The target was the archaeal ribosome-associated translation inhibitor RaiA.

Target sequence: MEEESRKLGGNIELSGFRDIDSSSMIVLKKIIGNHARRISELAKKMENLHIILKPIHQREKSEKYEVHAKVLDGGKVYASEAVDRNLFVAIDDVLKRVQREME

Starting nanobody (VHH), with both chains numbered sequentially as shown: EVQLVESGGGVVQPGGSLRLSCAASGFTLSDSVMYWYRQAAGIERELIAYITTGGSTKYVDSVKGRFTISRDNSENTMYLQMNSLRAEDTGLYYCARSVFFFRLSGGLEPFPDHWGQGTLVTVSS

In silico complex, binder last:
């Protein structure tokens, strides 16, 4: 499976999601996977999609989520960031923004 | 447009055999990892077998030795030969394609990006 991940270039890396509950992760993976399909259609040679949920530094961090996305496409890097009180909205927004960067 | 169409499902007796087909269009089947999943009533879809781009195959223990996945690249079609069928094999069988993999906490999880509509297999005694 690791070999296929490298060959196909469809690696979706998630960083900072350790504390997210399993039921939310199921939904997040569906959202992210659907966006990855759209991103791969825009890309010439998609190599990696990296989504970073920034670490929580304050007790009040539960009010907003900060998410970064990066797409590696044939040596080109596209990046975006988004902030929202709703993690699902932040993820959807950051992925829509990176897609617009690729258009 | 990527499309996957399953066929070959039906009603068989325990111990019987069926051959399922998954016809692919809109992409070259051998350029993706291809999967067979099944779904029994009230249960989430479960992976049962896959074939890599290079043709290597893997099976879950419950079907190993009874099911054989194969493909015909000239017909852009994947197959699942199911032998020695059991009542617990009853369900809706889906083929799926994946070019995406989630990397999380050191684990690698395939994410199918396209699915067929499914073909029903009923093993009835």
């Amino acid at each position: 499976m690791e070999e296929e991940s490298r060959k196909l270039g469809g690696n979706i890396e998630l960083s900072g999601f350790r504390d997210i509950d399993s039921s939310s992760m199921i939904v997040l993976k569906k959202i992210i996977g659907n966006h990855a399909r759209r991103i791969s259609e825009l890309a010439k040679k998609m190599e990696n999609l990296h989504i970073i949920l920034k670490p929580i530094h304050q007790r009040e961090k539960s009010e907003k989520y900060e998410v970064h996305a990066k797409v590696l496409d044939g040596g080109k890097v596209y990046a975006s960031e988004a902030v929202d009180r709703n993690l699902f909205v932040a993820i959807d927004d950051v992925l829509k923004r990176v897609q617009r960067e690729m258009e | 447009e990527v499309q996957l169409v399953e066929s070959g499902g039906g009603v068989v007796q325990p111990g019987g055999s069926l051959r399922l087909s998954c016809a692919a269009s809109g992409f070259t089947l051998s350029d993706s990892v291809m999967y067979w999943y099944r779904q029994a009533a009230g249960i989430e879809r479960e992976l049962i077998a896959y074939i890599t781009t290079g043709g290597s195959t893997k099976y879950v223990d419950s079907v190993k030795g009874r099911f054989t996945i194969s493909r015909d690249n000239s017909e852009n079609t994947m197959y699942l030969q199911m032998n020695s069928l059991r009542a617990e094999d009853t369900g809706l069988y889906y083929c799926a394609r994946s070019v995406f993999f989630f990397r999380l906490s050191g684990g690698l999880e395939p994410f199918p990006d396209h699915w067929g509509q499914g073909t029903l297999v009923t093993v009835s005694s």

All structures and outcomes were computed, not measured, so each statement about binding is a prediction from a scored model of the interface.

## Mutant 1: Phe101Leu and Ser105Glu

Both edits lay in the binder's CDR3. Phe101 had rested against target Met1, Glu4, Ser5 and Leu8 and formed backbone hydrogen bonds with Gly10 and Ile12, whereas Ser105 had no steady partner. Predicted affinity was higher than for the starting design, and this mutant became the reference, the design on which further edits were made and judged.

Leu101 kept only the backbone bonds. Glu105 paired its backbone with target Leu14, contacted Ser15 and Arg18, and hydrogen-bonded to the main chain of Gly16 and Phe17. The binder shifted, giving up contacts with target Met1 and Glu4 while its Asp31 reached target Leu8. The new anchoring at position 105 may have outweighed the lost packing, although neither edit was tested alone.

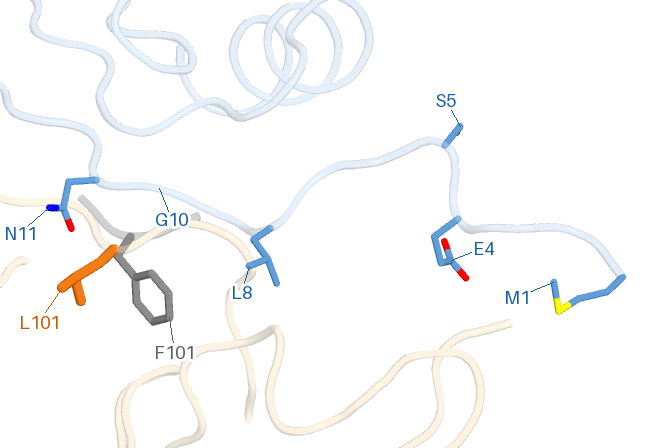
Phe101Leu, with the old side chain in gray, the new one in orange, and target residues including Met1, Glu4, Ser5 and Leu8 in blue. These views use one predicted model apiece and draw its polar contacts as dashes; the text goes by what most predictions agree on, which may be fewer bonds.

## Mutant 2: Phe100Arg and Glu109Gln

In CDR3, Phe100 had nestled among target Gly9, Gly10, Ile12, Ala36, Arg37, Ser40 and Met46, and Glu109 had formed a salt bridge with target Lys29. The mutant was far inferior by the score and was dropped.

It could not be placed reliably on the target. Arginine probably suited this largely nonpolar site poorly, especially beside target Arg37, while glutamine removed the charge needed for the salt bridge. Their effects could not be separated.

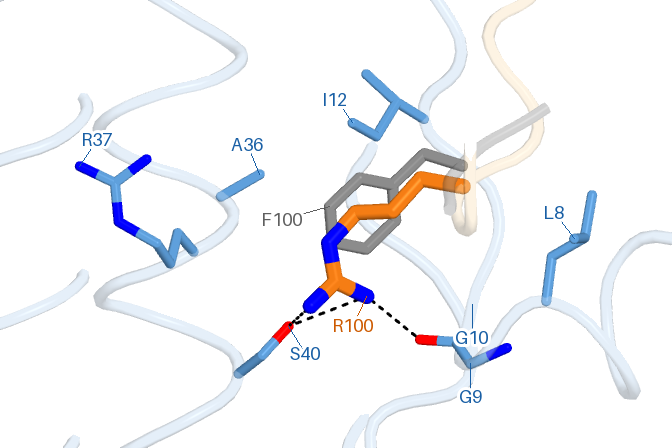
Phe100Arg beside target Gly10, Ile12, Ala36, Arg37 and Ser40.

## Mutant 3: Phe100Met and Arg103Gly

These edits replaced the Phe100 ring, seated between target Ile12 and the helix bearing Ala36, and the side chain of CDR3 Arg103, whose backbone had paired with target Ile12 and Leu14. The combination underperformed severely in silico, and the reference stood.

No dependable binding geometry emerged. Methionine may have filled the site less well than a rigid ring, and glycine may have loosened a segment that needed to lie extended along the target strand.

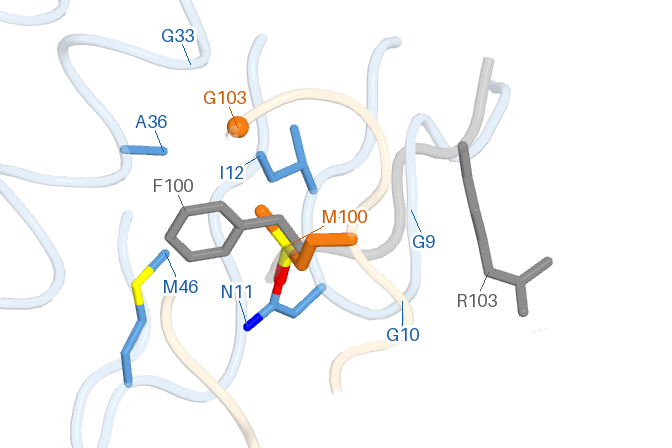
Phe100Met and Arg103Gly near target Gly10, Asn11, Ile12, Ala36 and Met46.

## Mutant 4: Phe111Asp

Phe111, late in CDR3, had leaned against Lys29 and Lys30 on the target helix. With aspartate there, predicted affinity was about the same, and the edit was not kept.

Asp111 found no lasting partner despite the nearby lysines. Packing was also lost between binder Asp31 and target Leu8, and between binder Glu109 and target Lys29. The ring therefore seemed dispensable, and an opposite charge nearby was not enough to create a salt bridge.

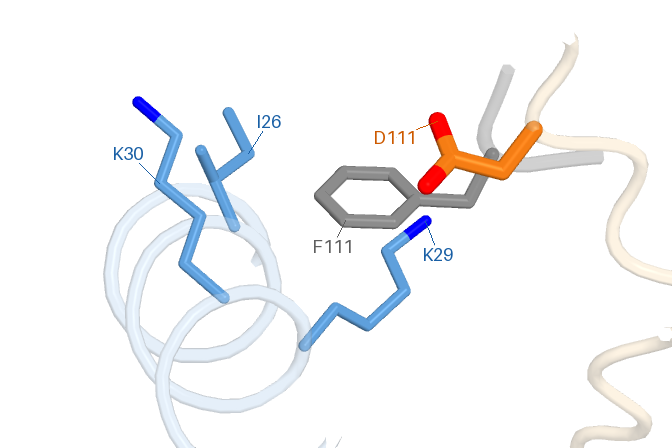
Phe111Asp with target Ile26, Lys29 and Lys30.

## Mutant 5: Phe102Ile

Phe102 in CDR3 had bridged target Ile12 on the strand and Lys29 and Ile32 on the helix. The isoleucine mutant was inferior by the score and was set aside.

Ile102 touched target Ile12 and Leu14 but no longer reached the helix. Binder Leu104 gained contact with target Phe17, while binder Phe100 lost target Met46. The shorter, branched side chain was probably unable to span strand and helix, even though it remained hydrophobic.

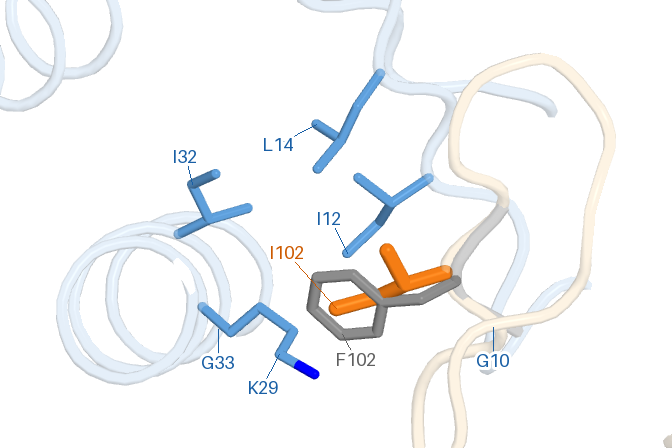
Phe102Ile among target Ile12, Leu14, Lys29, Ile32 and Gly33.

## Mutant 6: Arg103Phe

Arg103 had engaged the target only through backbone hydrogen bonds with Ile12 and Leu14. Its phenylalanine variant performed on a par with the reference in silico, so arginine stayed.

Phe103 preserved those bonds and added packing against target Asn11 and Glu13. The lack of benefit suggested that this position contributed mainly through its backbone, with little to gain from laying a ring over polar side chains.

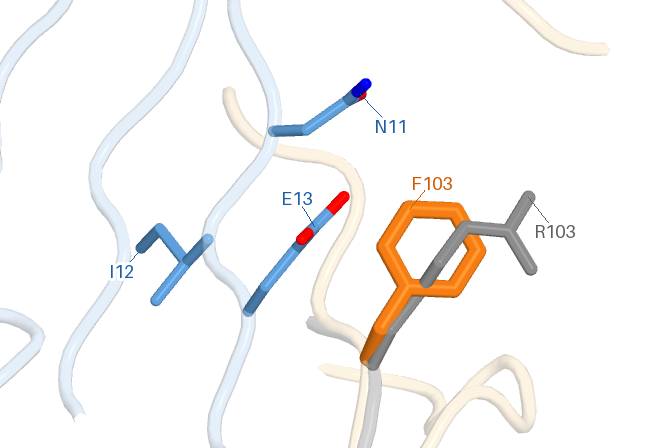
Arg103Phe alongside target Asn11, Ile12 and Glu13.

## Mutant 7: Arg103Gly and Leu104Ile

Adjacent CDR3 residues were edited: Arg103, which had paired with the target strand, and Leu104, which had contacted target Leu14 and Met25. Predicted affinity was much lower, and neither edit was retained.

The modeled placement was too uncertain to assign contacts. Glycine could have made strand pairing more costly by adding flexibility, and isoleucine, which branches closer to the backbone, could have fitted poorly. Arg103Gly had also appeared in mutant 3, but neither case isolated it.

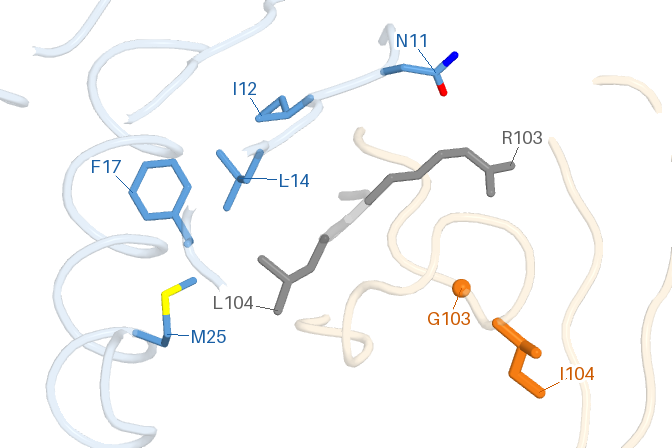
Arg103Gly and Leu104Ile laid onto the reference pose, with target Ile12, Leu14, Phe17 and Met25.

## Mutant 8: Glu105Tyr

Glu105 had hydrogen-bonded to the backbone of target Leu14, Gly16 and Phe17 and lain against Ser15 and Arg18. Tyrosine underperformed in silico and was not carried forward.

Tyr105 retained only the bond to target Phe17 and the contact with Arg18. Elsewhere, new contacts formed with target Glu4 and Leu8, but binder Leu101 lost its bond to target Gly10. A bulky ring was probably less suited than a carboxylate to engaging the backbone of this target loop.

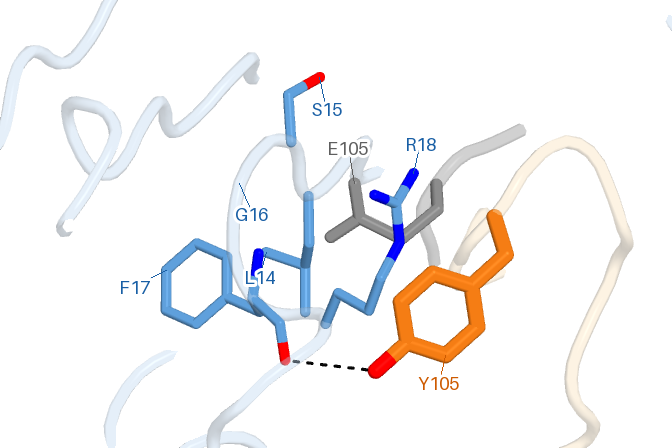
Glu105Tyr beside the target segment from Leu14 to Arg18.

## Mutant 9: Phe102Asp and Arg103Ile

Before these edits, Phe102 had contacted target Ile12, Lys29 and Ile32, and Arg103 had bonded to the backbone of target Ile12 and Leu14. By the score, the pair was far inferior to the reference, which remained in place.

The model gave no trustworthy arrangement of the complex. Putting a charge among nonpolar target residues made Asp102 the likelier cause, since position 103 had tolerated phenylalanine, but a contribution from Ile103 could not be excluded.

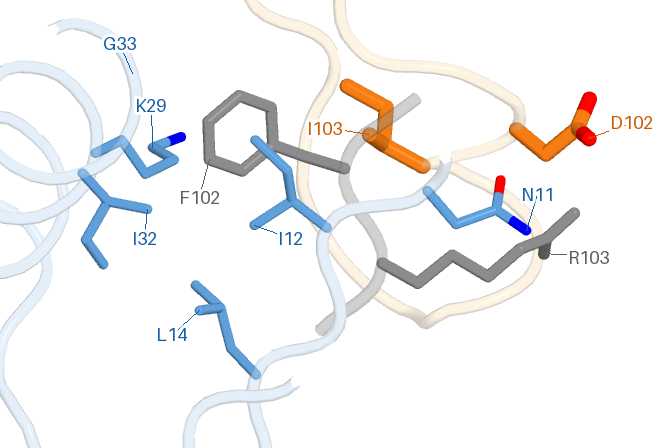
Phe102Asp and Arg103Ile superimposed on the reference pose, with target Ile12, Leu14, Lys29 and Ile32.

## Mutant 10: Phe102Ile and Glu105Lys

This mutant altered both Phe102, which had spanned the target strand and helix, and Glu105, which had held the target segment from Leu14 to Arg18. It underperformed by a wide margin in silico and was discarded.

Its contacts could not be established. Because Phe102Ile alone had cost less, lysine probably added to the damage. Its amine cannot accept hydrogen bonds as a carboxylate does, and its positive charge may have been repelled by target Arg18.

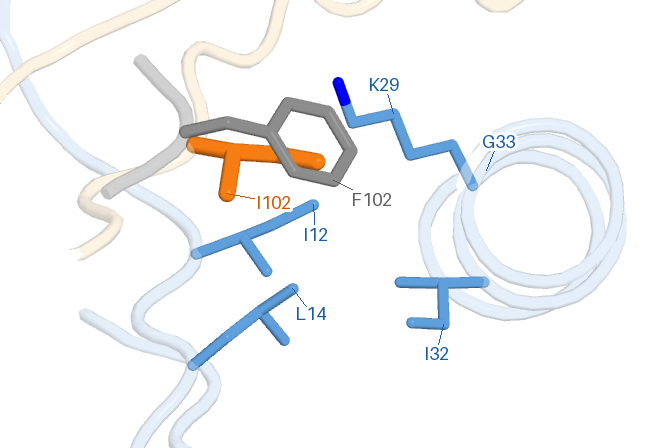
The Phe102Ile edit of this pair, with target Ile12, Leu14, Lys29, Ile32 and Gly33.

## Mutant 11: Phe102Trp

Tryptophan replaced the Phe102 ring that had lain against target Ile12, Lys29 and Ile32. The mutant was superior by the score and became the reference, carrying Phe101Leu, Phe102Trp and Ser105Glu.

Trp102 kept those partners and added target Leu14 and Gly33, although binder Glu109 lost its packing against target Lys29. The larger indole probably filled the space between strand and helix more completely, consistent with the loss seen for the smaller isoleucine.

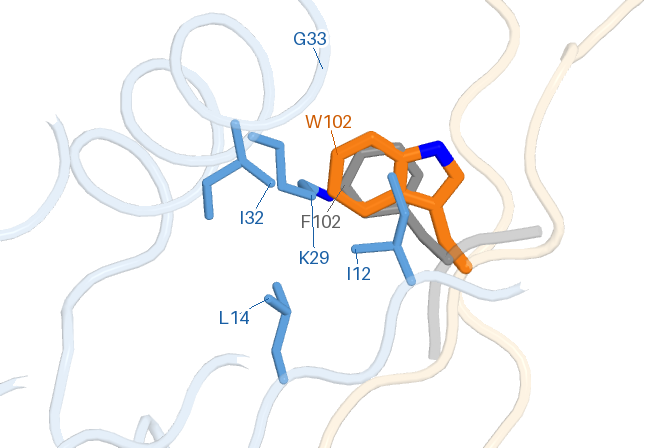
Phe102Trp among target Ile12, Leu14, Lys29, Ile32 and Gly33.

## Mutant 12: Thr28Glu

Thr28 in CDR1 had made no persistent contact with the target. Changing it to glutamate left predicted affinity essentially unchanged, and threonine was retained.

Glu28 likewise had no steady partner and formed no salt bridge with target Arg6. The position apparently lay too far outside the interface for the added charge to matter.

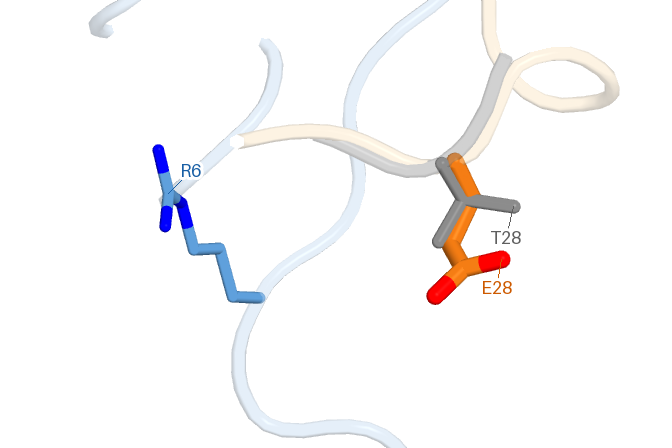
Thr28Glu with target Arg6.

## Mutant 13: Glu105Leu

In the current reference, Glu105 had a salt bridge with target Arg18 as well as its hydrogen bonds to Leu14, Gly16 and Phe17 and its contact with Ser15. Predicted affinity was lower with leucine, and the edit was rejected.

Leu105 only grazed target Leu14. Although similar to glutamate in size, its side chain offers neither charge nor hydrogen bonding. Together with the tyrosine result, this pointed to the carboxylate as the useful feature.

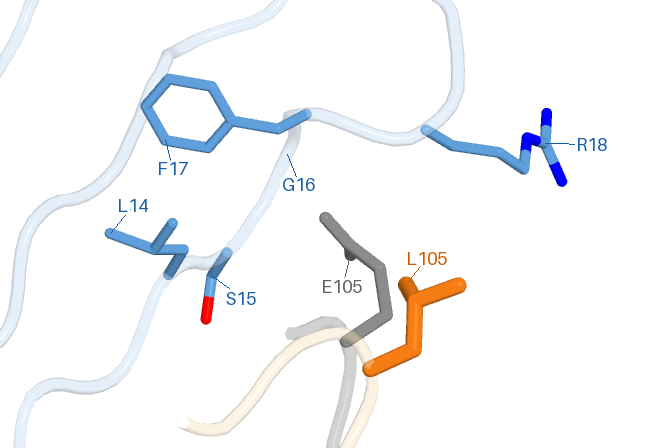
Glu105Leu near target Leu14, Ser15, Gly16, Phe17 and Arg18.

## Mutant 14: Phe100Leu

Phe100 had been surrounded by target Gly9, Ile12, Ala36, Arg37 and Met46. The leucine mutant proved far inferior by the score and was not kept.

Leu100 contacted target Gly10, Ile12, Ala36 and Met46 but missed Arg37. The binder shifted, gaining contacts with target Glu4 and Leu8, while its Glu105 lost interactions with target Leu14, Ser15 and Phe17. Accommodating leucine may thus have pulled CDR3 out of alignment, spreading the cost of a conservative edit along the loop.

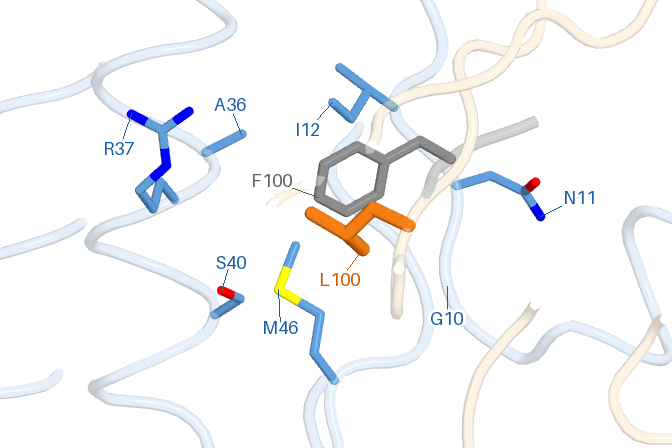
Phe100Leu amid target Gly10, Ile12, Ala36, Arg37 and Met46.

## Mutant 15: Arg103Val

Valine replaced Arg103, whose only contacts were still its backbone bonds to target Ile12 and Leu14. The mutant was level with the reference by the score and was not adopted.

Val103 maintained the pairing and touched target Glu13, and binder Val99 gained a backbone bond to target Gly9. Similar results with arginine, phenylalanine and valine supported a mainly backbone role for this position.

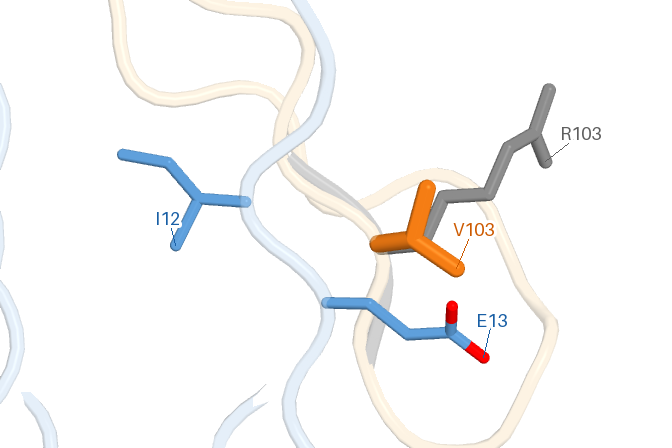
Arg103Val next to target Ile12 and Glu13.

## Mutant 16: Thr28Trp and Asp113Trp

Tryptophan was introduced at CDR1 Thr28, which had no regular partner, and at CDR3 Asp113, which had formed a salt bridge with target Arg37. In silico, the mutant underperformed, and both edits were dropped.

Trp28 did not engage the target, while Trp113 lay against target Arg37. Trading a charge pair for packing was the most visible explanation, although an indirect effect of Trp28 remained possible.

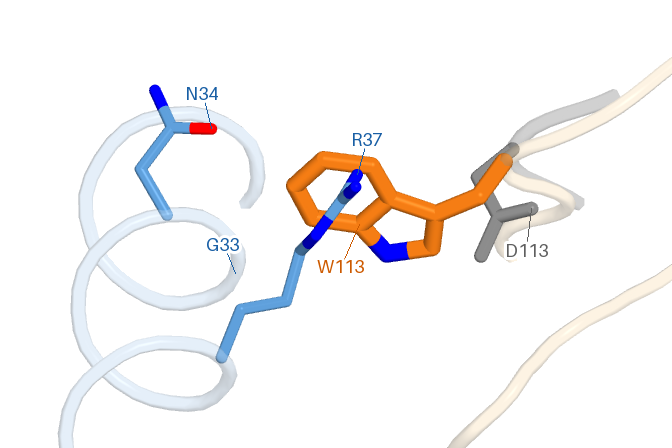
Asp113Trp beside target Gly33, Asn34 and Arg37.

## Mutant 17: Phe100Ser

A small polar residue replaced Phe100, which had touched target Gly9, Ile12, Ala36, Arg37 and Met46. The result was lower predicted affinity, and the reference was unchanged.

Ser100 hydrogen-bonded to the backbone of target Gly9 and still touched Ile12, but lost the helix and Met46. The salt bridge between binder Asp113 and target Arg37 also disappeared. Lost ring packing probably explained the decline. Serine nevertheless cost less than leucine, which had shifted the binder, so size and hydrophobicity alone did not explain the order.

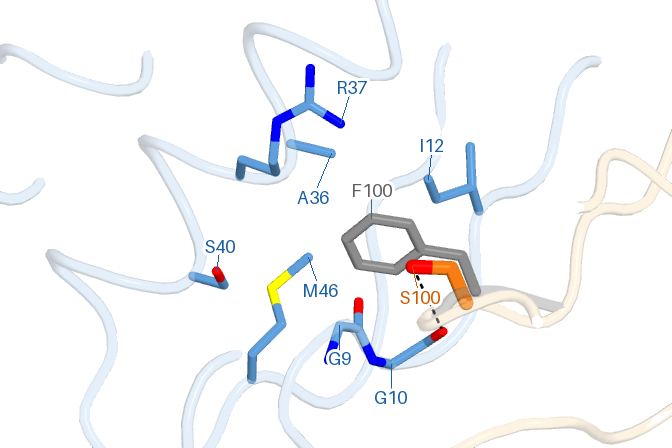
Phe100Ser with target Gly9, Ile12, Ala36, Arg37 and Met46.

## Mutant 18: Val99Pro

Val99, near the start of CDR3, had only brushed target Gly9 and Gly10. The proline mutant outperformed the reference in silico and replaced it.

Pro99 rested against target Leu8 and formed a backbone hydrogen bond with Gly9. Target Gly9 also gained a backbone bond with binder Asp31 and a contact with CDR2 Thr53, while binder Phe100 exchanged its contact with target Gly9 for one with Leu8. Proline's restricted backbone may have settled the binder around this target loop. The bond from position 99 was probably not sufficient, since it had appeared in mutant 15 without benefit.

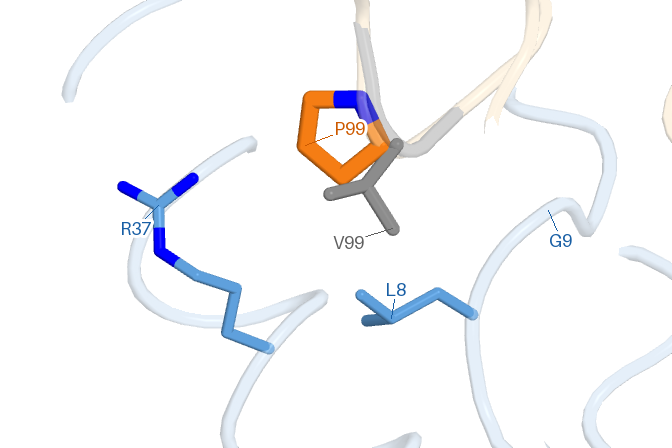
Val99Pro with target Leu8, Gly9 and Arg37.

## Final design and target preferences

Mutant 18 was the best design overall. It combined Val99Pro, Phe101Leu, Phe102Trp and Ser105Glu, and its predicted affinity was much higher than that of the starting design, with a confidently modeled interface.

Final sequence: EVQLVESGGGVVQPGGSLRLSCAASGFTLSDSVMYWYRQAAGIERELIAYITTGGSTKYVDSVKGRFTISRDNSENTMYLQMNSLRAEDTGLYYCARSPFLWRLEGGLEPFPDHWGQGTLVTVSS

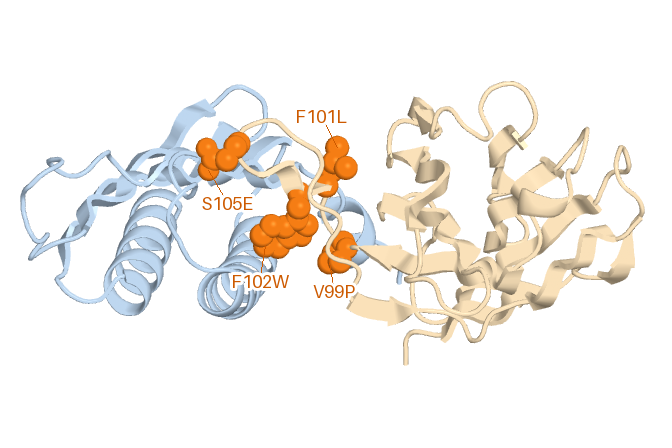
The final complex, with the target in pale blue, the binder in pale orange, and side chains that differ from the start as orange spheres.

The predictions favored a CDR3 that ran along the target from Gly10 to Leu14, paired through the backbones of binder positions 101, 103 and 105. Side chains were most clearly specified at binder positions 100, 102 and 105: phenylalanine at 100 against target Ile12, Ala36, Arg37 and Met46; tryptophan at 102 between strand and helix; and glutamate at 105 for the target loop from Gly16 to Arg18. Proline was preferred to valine at 99. Keeping binder Asp113 opposite target Arg37 also appeared useful, though the evidence came from a paired edit.

Binder position 103 tolerated phenylalanine or valine, 111 tolerated aspartate and 28 tolerated glutamate, all without gain. The predictions argued against removing the aromatic ring at 100 or 102, even for another hydrophobic side chain, and against losing the carboxylate at 105. More tentatively, because they were tested only in combinations, a charge at 100 or 102 and glycine within the paired strand were also disfavored.